Client: The target is a BFN domain-containing protein from Verrucomicrobiota.

Target sequence: MDNQVATVIVKGVMPTSSGCAVFLGNDDKIYVIYVDQGIGEAIQRAVSGEQTERPLTHDLMLTMLDGLGAEVERVVISDVQQGTFYARLILSMENELGHKIVEIDARPSDSIVLALASGKPIYTAKSVLDSVDDMSEILAKILQQDS

Starting minibinder: QFDLKEAAKKYPNPQKLKLLFEFYVFRNEMSEEERRELAKELLEAMAENGTPEEEIREAEKELLKILQ

In silico complex, binder last:
Amino acid sequence: MDNQVATVIVKGVMPTSSGCAVFLGNDDKIYVIYVDQGIGEAIQRAVSGEQTERPLTHDLMLTMLDGLGAEVERVVISDVQQGTFYARLILSMENELGHKIVEIDARPSDSIVLALASGKPIYTAKSVLDSVDDMSEILAKILQQDS
Amino acid sequence: QFDLKEAAKKYPNPQKLKLLFEFYVFRNEMSEEERRELAKELLEAMAENGTPEEEIREAEKELLKILQ
């Protein structure tokens, strides 16, 4: 029951004076996580497929996982407490001894970048979705102003 | 044309107001002084529209985070 999730995608990234607002959601609900500017830029690069000349921090993380025989499987935005969001980064490993799942407590900001760069799904716990404000109408107005 | 004061009346929720304020400030490349003046105008508009005092205080707290 408490482990139910919904699939979400990045619906938009909006620069702000102190960082970025990241819109996550689906057709039913969209909510916002605030991240720093560097993370917002990393998310935009991952969404657009933009490459950099040198590997950045999240690129290095993925290279390290690959070197260890591991990969990102999924990310779950699992909790929110006093406006702070929490994520679980789920990795898999495949070797001669078998298949192994590793769950890591991670910032939603880093987890989102890693999921996008790996082409892997992002989920949000239903309990989190039930507790946040729906920003769908606001995002729609913001997008109309850019046209 | 986008009218932030009219939008604030429609969306008095502090978190939605914060998001609209951030959008407007960024889009118009407002200076620190211009941001402070706009925040004051929005809070006054909420008060004139009959927004409960507690909601105005919560909106003020959210806007002050942006102004720092």

Consultant: Every structure and binding outcome here is predicted rather than measured.

Client: The first mutant is Leu19Trp + Phe26Val. What does it change?

Consultant: Binder Leu19 and Phe26, both in helix 2, rest against the target, the former on Met14, Phe23, Met135 and Ile138, the latter on Pro15 and Thr16. The mutant ranks far lower than the start, with no reliable bound arrangement. Tryptophan may overcrowd the hydrophobic patch and valine may be too short, but their effects cannot be separated.

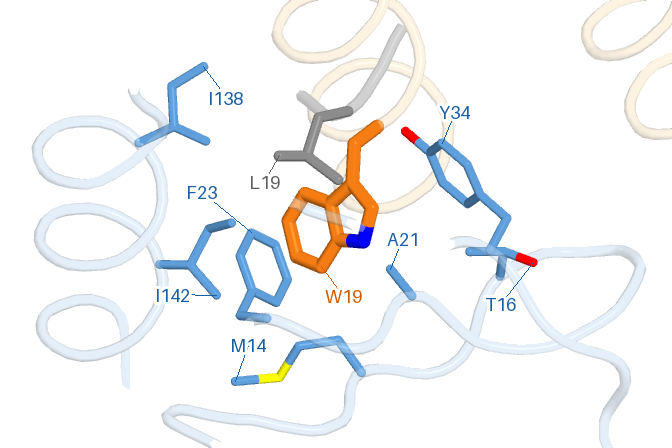
Leu19Trp near target Met14, Phe23, Tyr34 and Ile138, with the old side chain gray, the new one orange and target residues blue. Here and below, any dashes link polar atoms that lie close in one sampled model; a bond that most other predictions lack is treated as absent in the text.

Client: What about Lys10Glu + Lys18Arg + Leu19Ile?

Consultant: Binder Lys10, in helix 1, has no consistent partner, while Lys18, beside Leu19, leans on target Tyr34. This combination outperforms the start in silico and becomes the current lead. Arg18 adds a hydrogen bond to target Tyr34, Ile19 trades target Met135 for Val32 and Tyr34, and Glu10 grazes target Lys141. Binder Arg27 also reaches target Gln145. A better fit around Tyr34 is plausible, though no single substitution can take the credit.

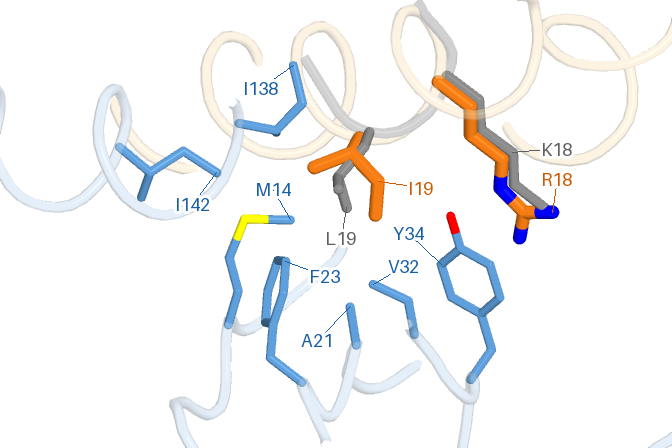
Leu19Ile + Lys18Arg beside target Met14, Phe23, Val32, Tyr34 and Ile138.

Client: How does Lys16Arg + Arg27Pro fare?

Consultant: In the binder's helix 2, Lys16 lies against target Met135 and Ile138, and Arg27 hydrogen-bonds to the backbone of target Gln145. The pair is predicted to diminish binding sharply, and the binder's placement becomes uncertain. Proline cannot donate that bond and tends to break helices, though the bulkier arginine at 16 could also contribute.

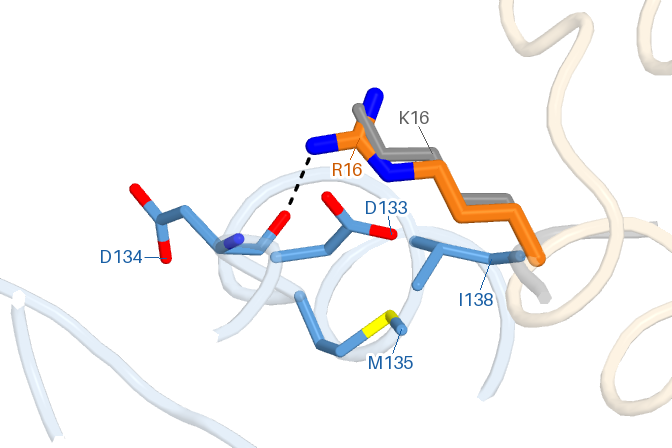
Lys16Arg with target Asp133, Asp134, Met135 and Ile138.

Client: And Phe2Ile, in the binder's opening loop?

Consultant: The ring of Phe2 sits against target Lys141 and Gln145. This mutant ranks about level with the current lead and is not kept. Isoleucine retains only Gln145, and binder Arg27 stops packing there. Those losses seem to cost little in this background.

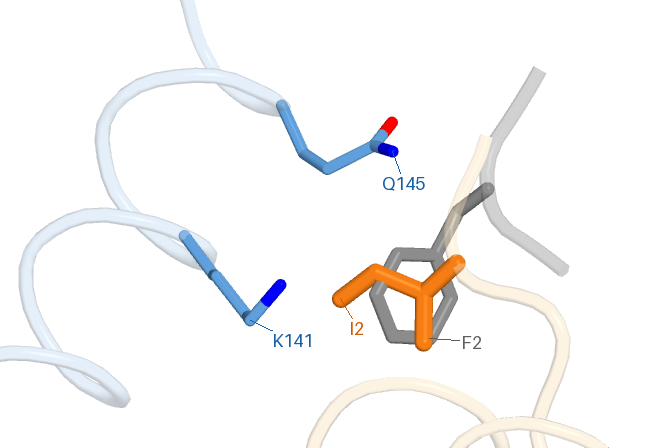
Phe2Ile beside target Lys141 and Gln145.

Client: What happens with Asn13Lys + Arg18Val + Phe26Ser?

Consultant: Binder Asn13, in a loop, brushes target Asp133; Arg18 bonds to target Tyr34; and Phe26 covers target Pro15. By the score, the mutant is far inferior to the current lead, and no dependable complex emerges. Valine's side chain cannot hydrogen-bond and serine offers little nonpolar surface, so two footholds may vanish together.

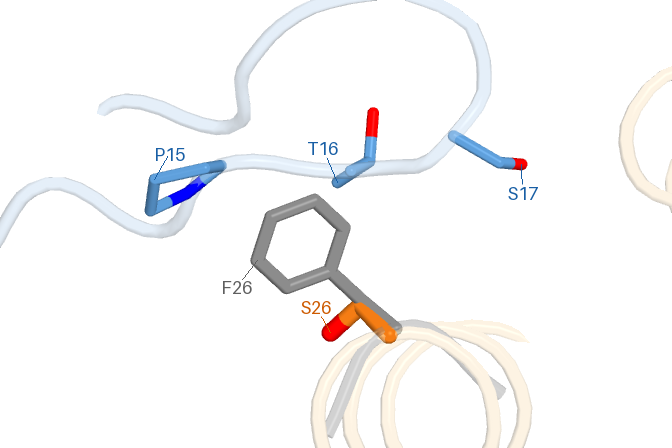
Phe26Ser with target Pro15, Thr16 and Ser17.

Client: What does Tyr11Trp do?

Consultant: Tyr11, in a binder loop, contacts target Ile138 and Lys141. Predicted binding is essentially unchanged, so tyrosine stays. Tryptophan touches only Lys141, suggesting that the larger ring finds no extra surface to use.

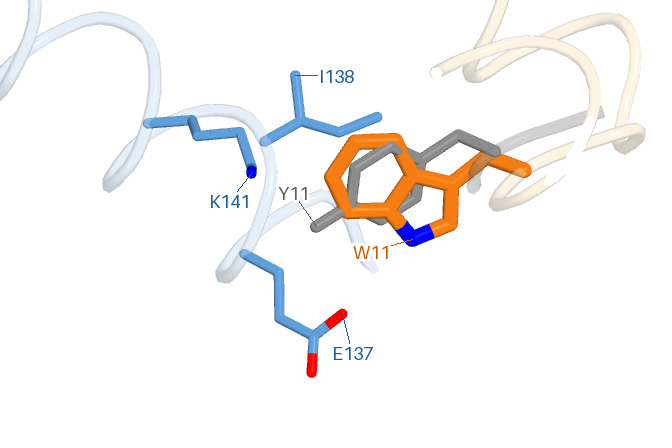
Tyr11Trp near target Glu137, Ile138 and Lys141.

Client: And Gln1Met, at the binder's tip?

Consultant: Gln1 only skims target Gln145. The mutant ranks higher and takes over as the current lead. Met1 makes similarly faint contact, while Arg35, in the binder's helix 3, gains a hydrogen bond to target Ser17. The local contacts do not explain the improvement.

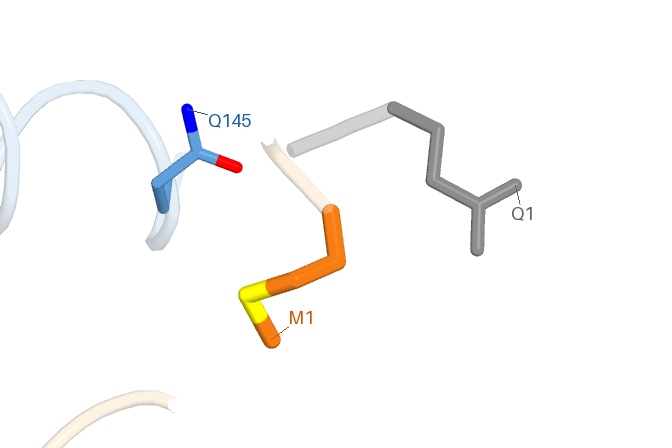
Gln1Met beside target Gln145.

Client: With Met1 in place, how does Phe2Ile compare?

Consultant: Binder Phe2 now has a backbone hydrogen bond to target Gln145, besides packing against it and Lys141. Here the substitution underperforms in silico and is dropped. Ile2 keeps only the Gln145 packing, although binder Met1 picks up a backbone bond to that residue and binder Tyr11 meets target Glu137. A flat ring probably spans the two long side chains better.

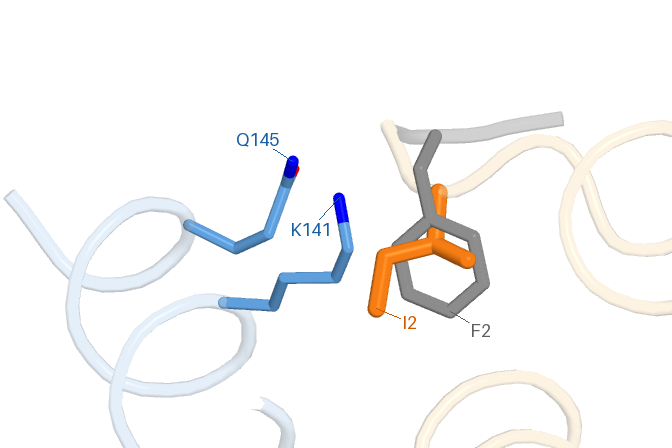
Phe2Ile with target Lys141 and Gln145.

Client: What comes of Gln15Ser?

Consultant: Gln15, in the binder's helix 2, has only glancing contact with target Tyr34, Asp133 and Met135. The ranking hardly moves, and glutamine remains. Serine forms a hydrogen bond to Asp133, but such a bond may do little more than replace one with water.

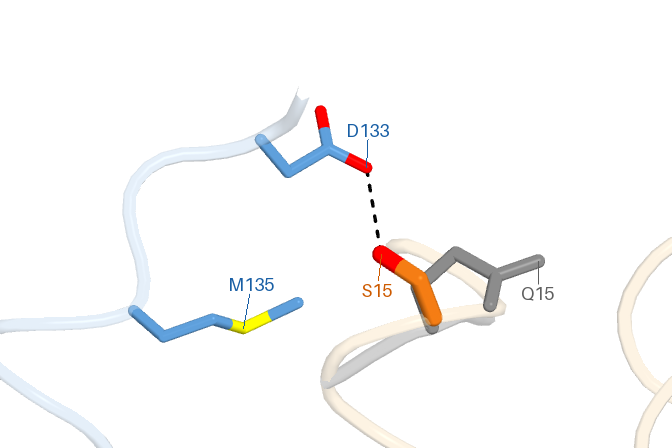
Gln15Ser near target Asp133 and Met135.

Client: How about Gln15His + Ile19Leu + Phe26Leu?

Consultant: Besides the loosely engaged Gln15, this changes binder Ile19, on target Met14, Val32, Met135 and Ile138, and binder Phe26, on target Pro15 and Thr16. The result is inferior by the score, so the current lead stands. His15 bonds to target Tyr34 and packs against it and Met135, Leu26 keeps the same partners, and binder Glu22 gains bonds to target Ser17. Leu19 exchanges target Met14 and Val32 for Phe23 and Tyr34. That shift might outweigh the new bonds, but it is not tested alone.

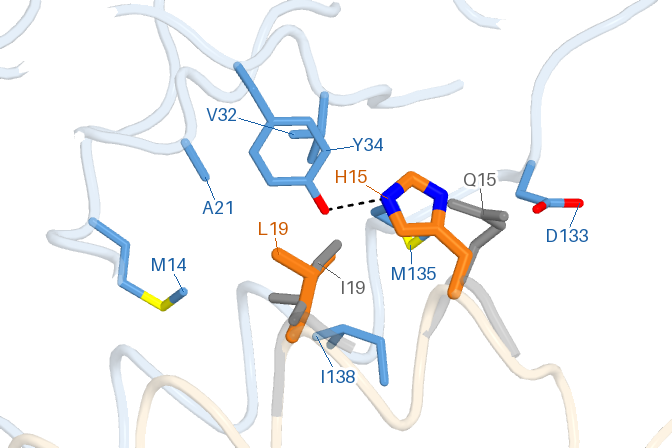
Ile19Leu + Gln15His among target Met14, Val32, Tyr34, Asp133, Met135 and Ile138.

Client: What is the call on Leu20Lys?

Consultant: Binder Leu20, in helix 2, presses against target Ile138. The substitution is predicted to diminish binding greatly, leaving no trustworthy docked structure. Since it comes alone, the effect belongs to position 20. Most likely, a charged group is costly beside this hydrophobic surface, where it must shed water.

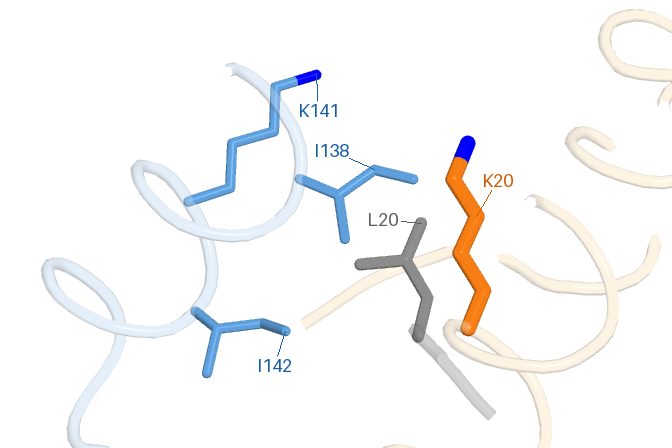
Leu20Lys with target Ile138, Lys141 and Ile142.

Client: And Pro52Ser?

Consultant: Pro52 lies in a binder loop with no lasting target contact. The mutant outperforms the current lead in silico and replaces it. Serine has no regular partner on the target either, so contacts offer no explanation; an effect on the binder's own fold is possible.

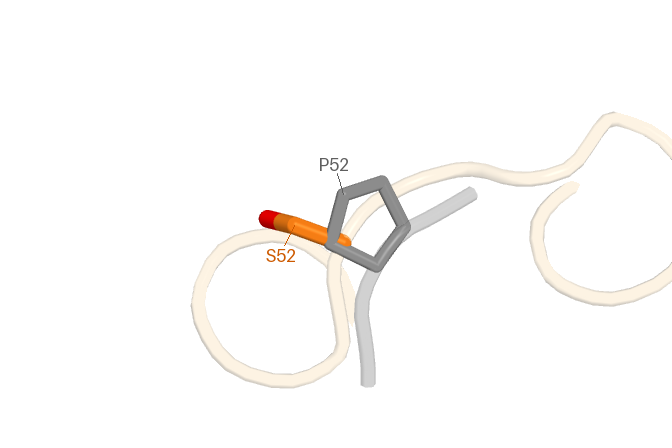
Pro52Ser, with no target residue near enough to draw.

Client: Where does Phe2Tyr + Arg18Lys land?

Consultant: Binder Phe2 still engages target Lys141 and Gln145, and Arg18 both bonds to and lies against target Tyr34. The pair ranks far lower and is discarded. Tyr2 keeps only Lys141, and Lys18 touches Tyr34 without the hydrogen bond. Binder Ile19 also loses target Met14, while binder Tyr11 gains a bond to target Glu137. The losses probably add up, though each substitution's share is unknown.

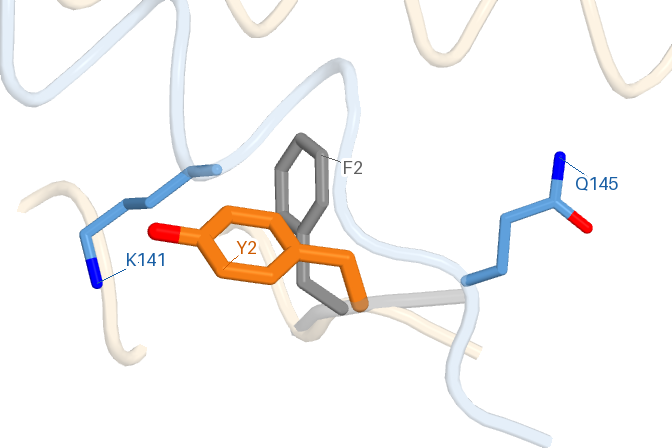
Phe2Tyr beside target Lys141 and Gln145.

Client: What about Phe2Ile alone, now that Ser52 is present?

Consultant: Binder Phe2 begins with the same packing and its backbone bond to target Gln145. The mutant is inferior by the score, and phenylalanine stays. This time isoleucine holds target Lys141 and loses Gln145. In each background it reaches only one of the two, which is tolerated once and may explain the other two results.

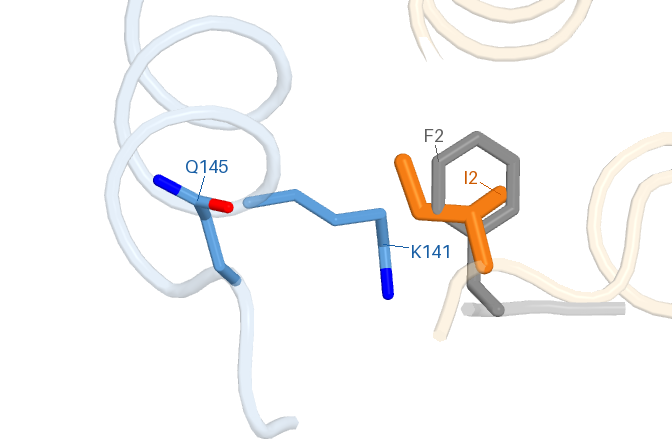
Phe2Ile near target Lys141 and Gln145.

Client: How does Leu17Val + Arg35Lys turn out?

Consultant: Binder Leu17, in helix 2, makes no persistent contact with the target, and Arg35 just brushes target Ser17. Together the substitutions are predicted to boost binding, and both enter the current lead. Lys35 hydrogen-bonds to Ser17, Val17 stays off the interface, and binder Ile19 trades target Met135 for Tyr34. The new bond or a subtle repositioning of helix 2 could be responsible.

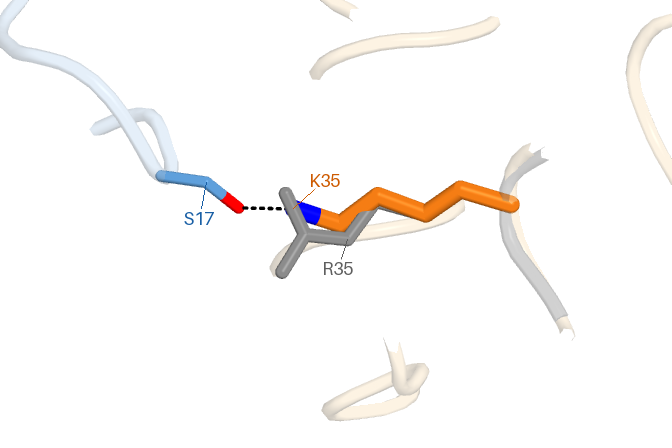
Arg35Lys beside target Ser17.

Client: And Phe26Met?

Consultant: Binder Phe26 lies across target Pro15, Thr16 and Ser17. The mutant performs about equally in silico and is not adopted. Methionine keeps Pro15 and Thr16, while binder Glu22 gains hydrogen bonds to the side chain and backbone of target Ser17. A long, flexible nonpolar side chain appears able to stand in for the ring.

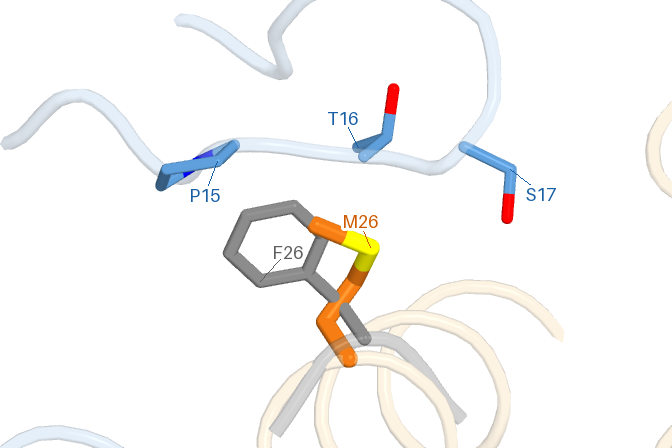
Phe26Met with target Pro15, Thr16 and Ser17.

Client: Which design is best overall?

Consultant: It carries Gln1Met + Lys10Glu + Leu17Val + Lys18Arg + Leu19Ile + Arg35Lys + Pro52Ser. It ranks far higher than the start, and its interface is predicted with confidence.

Final sequence: MFDLKEAAKEYPNPQKVRILFEFYVFRNEMSEEEKRELAKELLEAMAENGTSEEEIREAEKELLKILQ

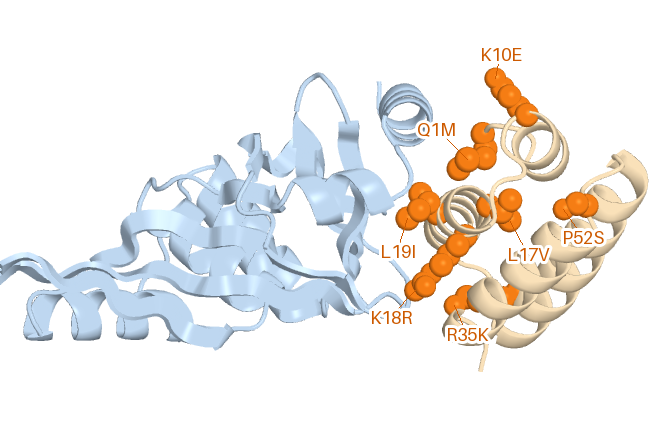
The whole final complex, with the target pale blue, the binder pale orange and side chains that differ from the start as orange spheres.

Client: So what does this target want from a binder?

Consultant: The predictions favor a helix with a nonpolar face. Binder Ile19 meets target Met14, Val32, Tyr34 and Ile138, and binder Leu20 also covers Ile138. Binder Phe23, never varied, lies on target Met14, Ile142 and Gln145. Position 26 suits phenylalanine or methionine over the target's Pro15 loop.

Around that core, they favor binder Phe2 spanning target Lys141 and Gln145, with methionine before it, and Arg18 bonding to target Tyr34. The best design also has hydrogen bonds from binder Asn13, Glu22 and Lys35 to target Asp133, Thr16 and Ser17 respectively, and a salt bridge from binder Arg27 to target Asp146, though none of these polar residues is tested alone. Positions 11 and 15 tolerate some change, and serine at 52 helps from outside the interface.

The predictions argue against lysine at 20 and, less strongly, isoleucine at 2. On the evidence of combined substitutions only, they also discourage great bulk at 19, small side chains at 26, proline within helix 2 and giving up arginine at 18. Extra hydrogen bonds do not reliably raise the ranking, so preserving the hydrophobic fit comes first.